# Reshaping a minibinder for a helix-turn-helix protein

The target, a helix-turn-helix domain-containing protein from Alphaproteobacteria: MPKPPESDDEDANRRATAARSGSPFLSSKEAAFYLGLKPHTLIHMRMRGVGPRYRRHGRHIFYHIDDLDAWSEGRRS

The starting minibinder, 87 residues long: MSIKEQAELAAEVSELAIKFEENGNFDLFEKAVAAFFDILEENGLMDEKKDILYDMIDSQDDNLLEKFKEFRKEMLERLEELAKENQ

The predicted pose of the binder on its target:
């Protein structure tokens, strides 16, 4: 029985990775898709001082996939 | 806090947001914007334009500050109207 090739999260992650040429860094919106969250969830978390670790370079916010995974794993503890 | 006092706070915190963005302090910009949005939400003024601003923040849009200033002007005018209606 064939399975769908990807879930919505896997598809979003693939698009994010392709758009960044294999970079492990995602924008806030791409990171939200990676985590399966609504598009602006990470911005809301940042504004409230919570959520995954992020890097800021100028006005730009980047999330490393490893930090997203670590945050997601910690939420389940 | 009265609606008039909230309108005054909204003007101050949103002006700080502008100064933070202009000075490259983008983390404080986002926190000041959050405070501004909280005041708007408490007064029933948040609308679909917030999503445009969130998208511009996410996309690093060069017009973010200009668009935020337009939004700020409109929202402060609406807060002032509410303050007059409730005096």
């Amino acid at each position: 029985m064939p399975k769908p090739p990807e879930s919505d999260d896997e598809d979003a992650n693939r698009r994010a990775t392709a758009a960044r040429s294999g970079s492990p860094f995602l924008s806030s919106k791409e990171a939200a898709f990676y985590l399966g969250l609504k598009p602006h969830t990470l911005i809301h978390m940042r504004m409230r001082g919570v959520g995954p670790r992020y890097r800021r370079h100028g006005r730009h916010i980047f999330y490393h996939i490893d930090d997203l995974d670590a945050w997601s794993e910690g939420r389940r503890s | 806090m009265s609606i008039k006092e909230q309108a005054e706070l909204a003007a101050e915190v949103s002006e700080l947001a502008i100064k933070f963005e202009e000075n490259g302090n983008f983390d404080l910009f986002e926190k000041a914007v959050a405070a501004f949005f909280d005041i708007l939400e408490e007064n029933g003024l948040m609308d679909e334009k917030k999503d445009i601003l969130y998208d511009m923040i996410d996309s690093q849009d060069d017009n973010l500050l200009e668009k935020f200033k337009e939004f700020r002007k409109e929202m402060l005018e609406r807060l002032e109207e509410l303050a007059k209606e409730n005096q």

The target's site is rich in positive charge. Its helices supply S28, K29, H40, I43, H44, R46, M47 and R48, a strand supplies R56, and a loop supplies R59. The binder faces them mainly with helices 2 and 3 and the following loop.

The structures here are modeled, so every effect on binding is a prediction rather than a measurement. Each step makes replacements in the parent, the best binder so far. Residues belong to the binder unless marked as the target's.

## Step 1

Q: Real talk, are E30Q and V33W bad news for binding?

A: Yes, predicted binding suffers. In the parent's helix 2, E30 forms salt bridges with target R46 and R56, while V33 rests against target M47. The variant cannot be placed reliably. Lost charge, crowding by tryptophan or both could be responsible.

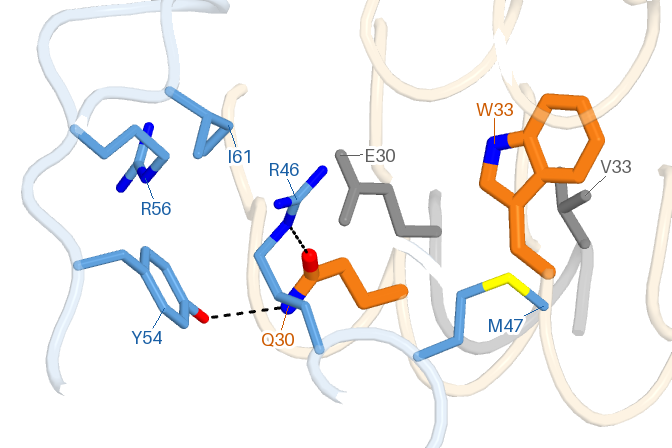
E30Q and V33W near target R46, M47 and R56, with old side chains gray, new ones orange and target residues blue. These views use one predicted model apiece and draw its polar contacts as dashes; the description keeps to bonds found in a majority of the models.

## Step 2

Q: Is the trio D51E, Q60N and L79F an upgrade?

A: No, more of a predicted sidegrade, so the parent stays. On helix 3, E51 hydrogen-bonds to target H40, where D51 only packed. In the loop, the shorter N60 keeps a hydrogen bond to target H60 but loses target R59. V33 also loses target M47, and position 79 stays outside the interface. Gains and losses may cancel.

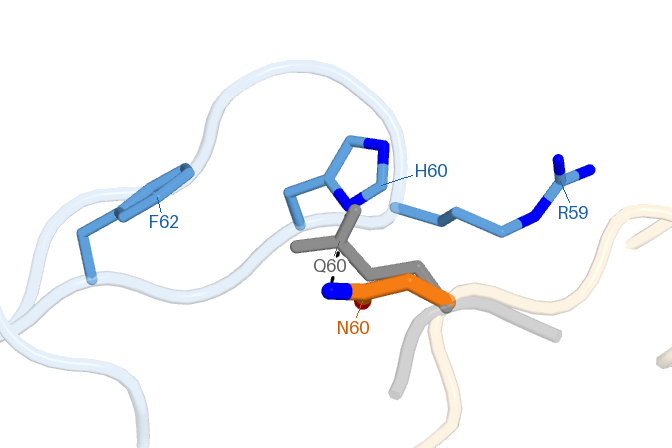
Q60N beside target R59 and H60.

## Step 3

Q: Which better describes the M46F and L53M variant, a stronger binder than the parent or a weaker one?

A: Neither; it is predicted to bind equivalently and is set aside. Loop position 46 and helix 3 position 53 both stay hydrophobic, with no lasting target contact before or after.

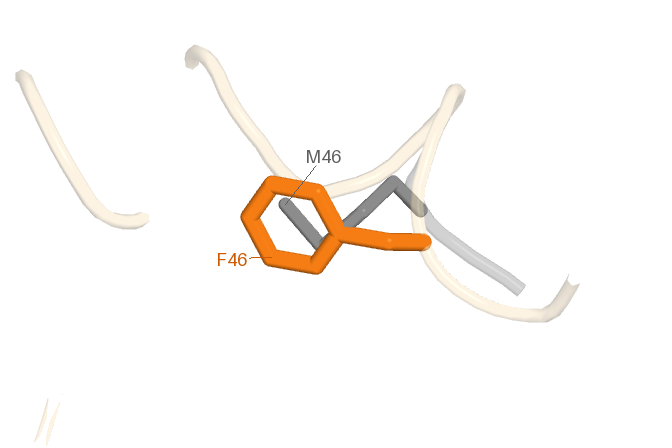
M46F, with no target residue near enough to draw.

## Step 4

Q: Would F26D and Y54K make the design bind any differently?

A: Yes, more weakly in the model, with no dependable docking position. The parent's F26, on helix 2, lies against target R56, G58 and R59. Its Y54, on helix 3, spans target H40, I43, H44 and M47. Trading both rings for charges probably sacrifices packing, though their shares cannot be separated.

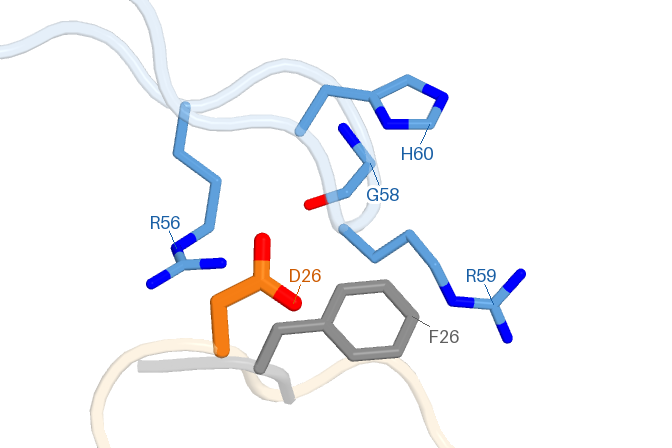
F26D overlaid on the parent's pose, near target R56, G58 and R59.

## Step 5

Q: Are F26I, M46F and K50L bad news for binding?

A: No, good news: predicted binding rises, and this becomes the parent. I26 only grazes target R56, and positions 46 and 50 make no steady contact. Elsewhere, E21 and D27 lose their salt bridges to target R59 and R56, while E30 and F37 meet target M47 and D38 hydrogen-bonds to target H44. The gain may come from helix 2 settling differently against the target.

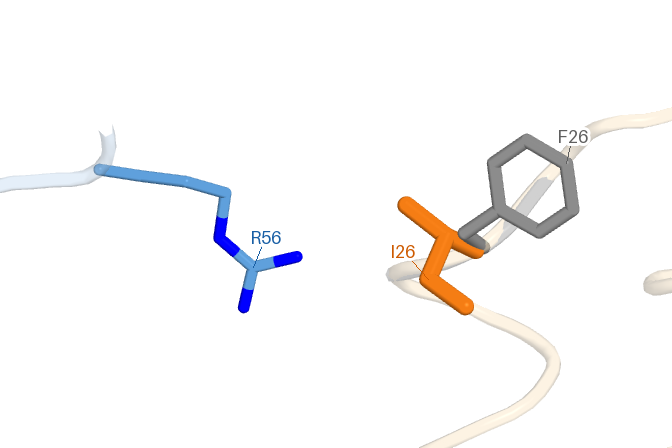
F26I near target R56, with the old binder overlaid on the new pose.

## Step 6

Q: Is E30P with D62E an upgrade?

A: No, a predicted downgrade. P30 still touches target M47 but gives up the salt bridge to target R56, and proline may strain helix 2. In the loop, E62 loses D62's bridge to target R59 despite keeping its charge. D58's hydrogen bond to target S28 also disappears.

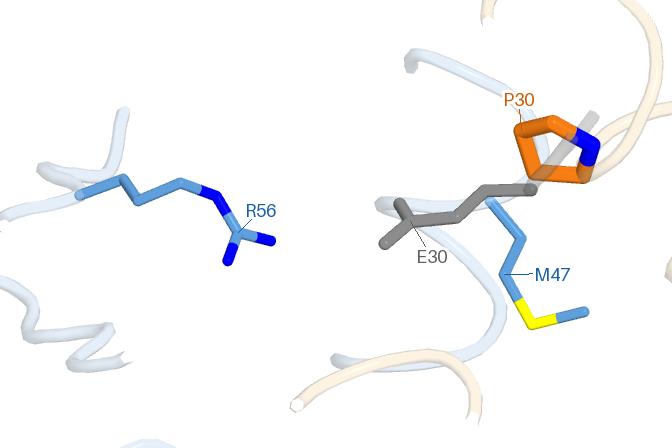
E30P beside target M47 and R56.

## Step 7

Q: Do K31R and Q60L give a stronger binder than the parent, or a weaker one?

A: A stronger one, by prediction, and both carry forward. On helix 2, K31 simply leaned on target R48. R31 also reaches target G49 and hydrogen-bonds to the backbone of target M47. L60 keeps the packing against target R59 and adds a backbone hydrogen bond to it. Either new bond could help.

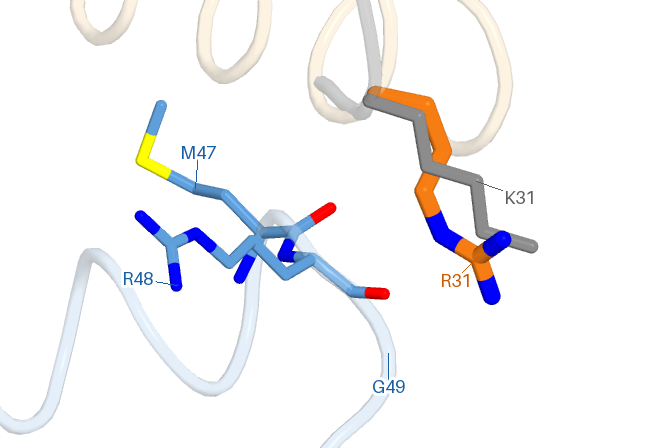
K31R beside target M47, R48 and G49.

## Step 8

Q: Would I57V and D62Y change how well the design binds?

A: Yes, it is predicted to bind far more weakly, and its placement becomes uncertain. The parent's I57, on helix 3, presses against target M47, and D62 pairs with target R59. Valine has less reach and tyrosine has no charge, so both contacts may suffer.

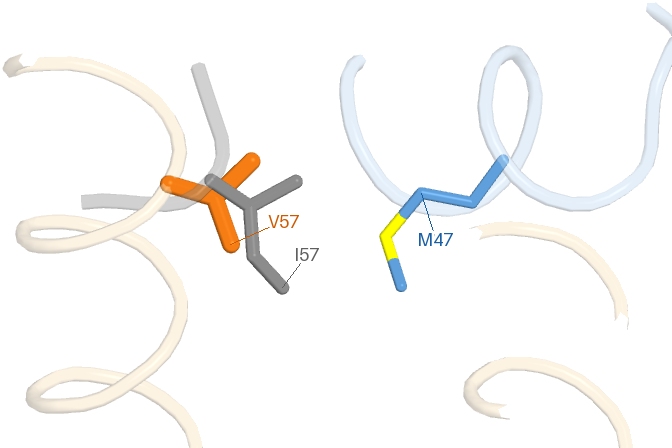
I57V overlaid on the parent's pose, near target M47.

## Step 9

Q: Real talk, do I57V, L60V and D62L spell trouble?

A: Yes, predicted binding suffers badly, with no trustworthy bound arrangement. This again shortens the side chain facing target M47 and removes the acid facing target R59, while also altering L60, another partner of that arginine. Positions 57 and 62 change together again, so neither can be singled out.

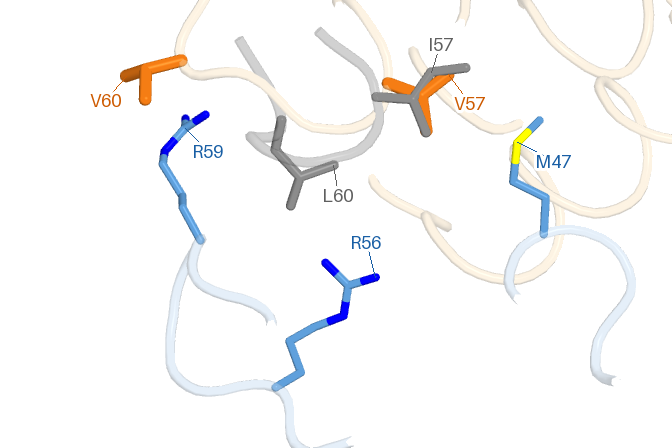
L60V and I57V overlaid on the parent's pose, near target M47, R56 and R59.

## Step 10

Q: Is E30V with Y54R an upgrade?

A: No, a large predicted downgrade, and the model finds no convincing fit. Valine cannot reproduce E30's salt bridge to target R56. Arginine replaces a ring that packs broadly and hydrogen-bonds to target H44. Both replacements make the binder more positive, which probably suits this basic site poorly.

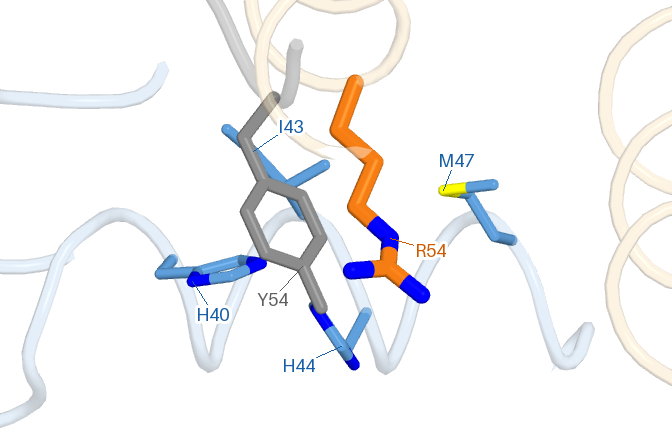
Y54R among target H40, I43, H44 and M47.

## Step 11

Q: Which describes the L9M and D55E variant, stronger or weaker?

A: Stronger in the prediction, making it the new parent. On helix 3, D55 only brushed target K29. Glutamate, one carbon longer, packs against that lysine and forms a salt bridge. Position 9, on helix 1, has no steady target contact, so the extra reach is the likelier explanation, though it is not tested alone.

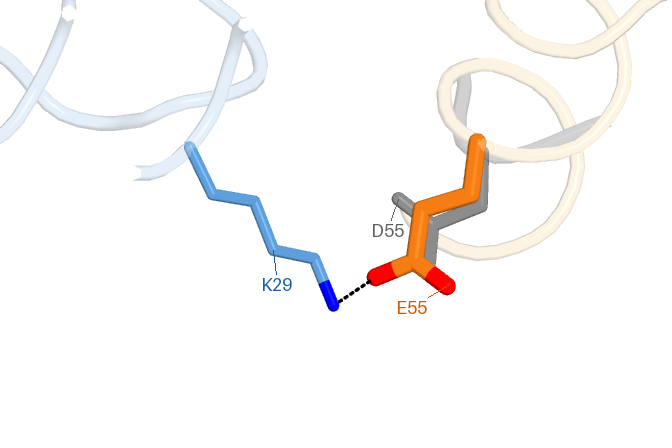
D55E beside target K29.

## Step 12

Q: Would F37V, L60D and D62Y leave binding any different?

A: Yes, it is expected to be weaker. F37 packed against target M47, whereas V37 meets target H44. The loop loses its backbone hydrogen bond and salt bridge to target R59, which D60 hardly reaches. E21 and I26 pick up that arginine, but apparently do not compensate.

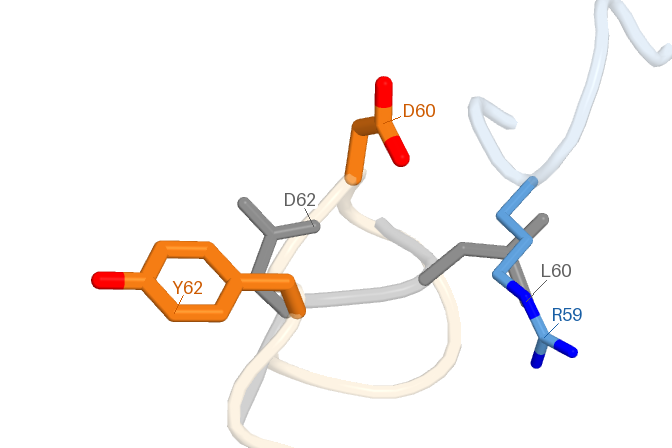
L60D and D62Y near target R59, with the old binder overlaid on the new pose.

## Step 13

Q: Are D51K and I57K bad news for binding?

A: Yes, predicted binding falls sharply, and no reliable complex emerges. In the parent, D51 hydrogen-bonds to target H40 and I57 sits against target M47. Two lysines on helix 3 plausibly disrupt these contacts and repel the target's positive charges.

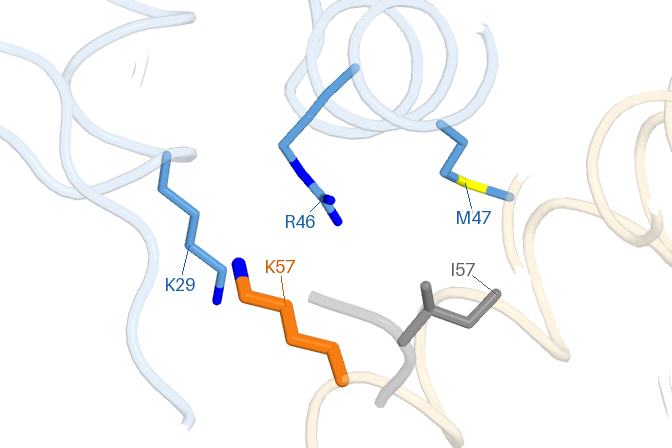
I57K overlaid on the parent's pose, near target K29, R46 and M47.

## Step 14

Q: Do E30D, D51P and E55K add up to an upgrade?

A: No, a steep downgrade in the model. The shorter D30 still bridges to target R56 but no longer to target R46. P51 loses the hydrogen bond to target H40, and K55 loses the salt bridge to target K29, whose charge it now shares. R31's bond to the target backbone goes too. These losses probably accumulate.

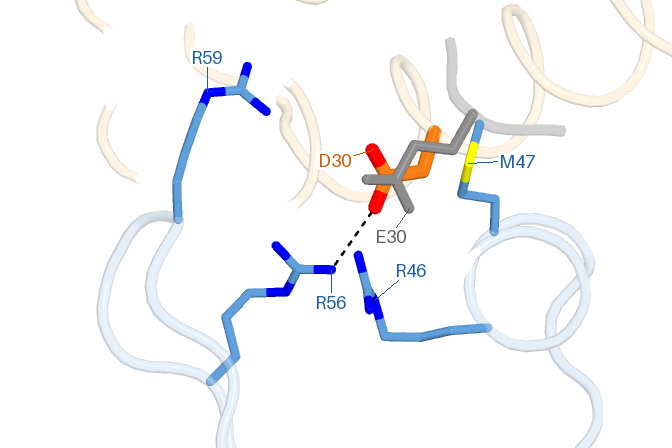
E30D near target R46, M47 and R56.

## Step 15

Q: Is the E21L and F71L variant a stronger binder than the parent, or a weaker one?

A: A stronger one, as computed, and both replacements are kept. Neither position 21 on helix 1 nor position 71 on helix 4 steadily touches the target in parent or variant. The contacts do not explain this gain.

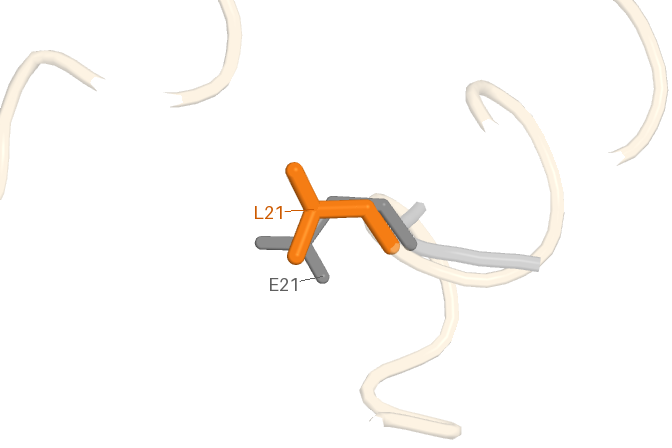
E21L, with no target residue near enough to draw.

## Step 16

Q: Would V33A, E41I and R78K make the design bind any differently?

A: Yes, more strongly by prediction, so all three join the parent. On helix 2, the small A33 only skims target M47, where V33 packed against it. Positions 41 and 78 make no lasting contact. Alanine might give its neighbors room to settle, but the contacts offer no clear reason.

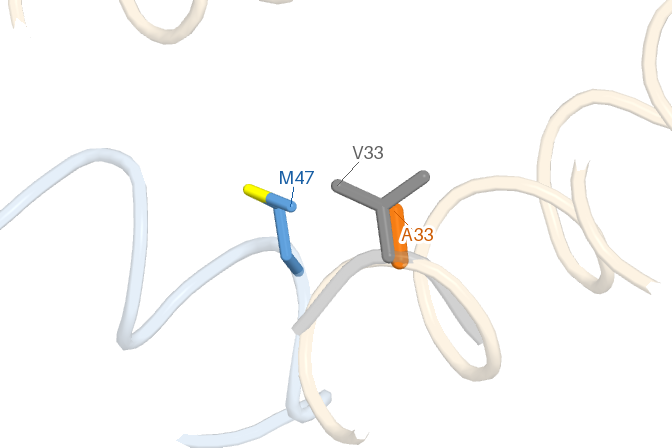
V33A beside target M47.

## Step 17

Q: Real talk, are R31K and L60Q bad news?

A: No, the predicted news is neutral, and the parent stays. K31 loses arginine's hold on target R48 and the backbone of target M47. Q60 keeps packing against target R59 and gains a backbone hydrogen bond that L60 now lacks. This reverses step 7 at no evident cost, suggesting that the pair's value depends on the surrounding design.

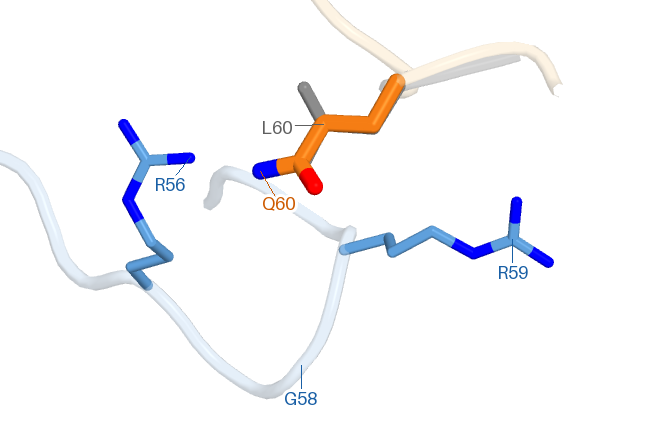
L60Q near target R56, G58 and R59.

## Step 18

Q: Is E30N with D38Y an upgrade?

A: No, a major predicted downgrade. Neutral N30 still touches target M47 but loses the salt bridge to target R56. Y38 gives up D38's hydrogen bond to target H44 and bridge to target R48. R31 and D58 lose contacts too, so removing both acids from helix 2 seems to loosen the wider interface.

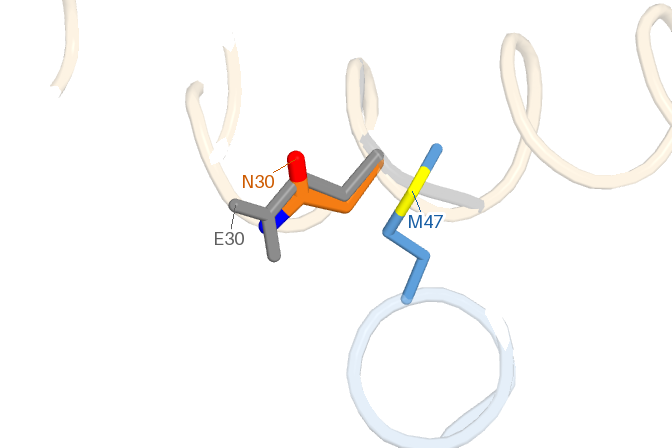
E30N near target M47, with the old binder overlaid on the new pose.

## The resulting design

The best design comes from step 16. It has a confidently modeled interface and is predicted to bind far better than the start.

Its sequence: MSIKEQAEMAAEVSELAIKFLENGNIDLFERAAAAFFDILIENGLFDEKLDILYEMIDSLDDNLLEKFKELRKEMLEKLEELAKENQ

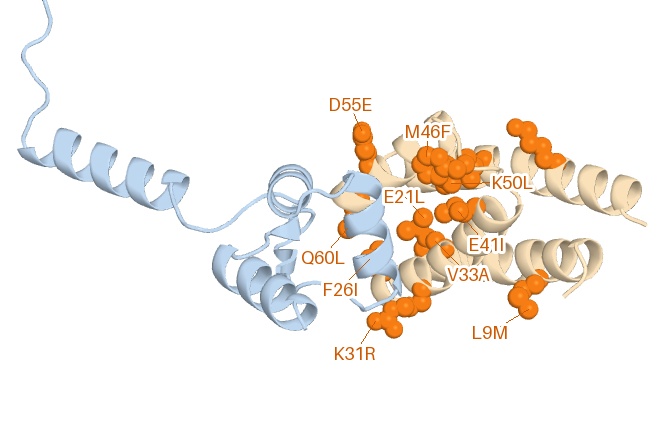
The whole final complex, with the target pale blue, the binder pale orange and side chains that differ from the start as orange spheres.

## What this target wants

The predictions favor a hydrophobic center bordered by acids. A34, F37, Y54 and I57 gather around target M47. The ring of Y54 also covers target H40, I43 and H44, and F46 adds packing against target H40. Small alanine is accommodated at position 33.

Around that center, E30 pairs with target R56, D38 with target R48, D58 with target R46 and D62 with target R59. Length appears to matter alongside charge: the favored designs carry glutamate at 30 and at 55, beside target K29, but aspartate at 62. R31 and L60 add contacts, though lysine and glutamine together do about as well in the final setting.

The predictions argue against removing those acids, adding positive charge or proline along the contact face, and shrinking or charging the hydrophobic side chains at 37, 54 and 57. Because every step combines replacements, these patterns are better supported than any verdict on a single residue.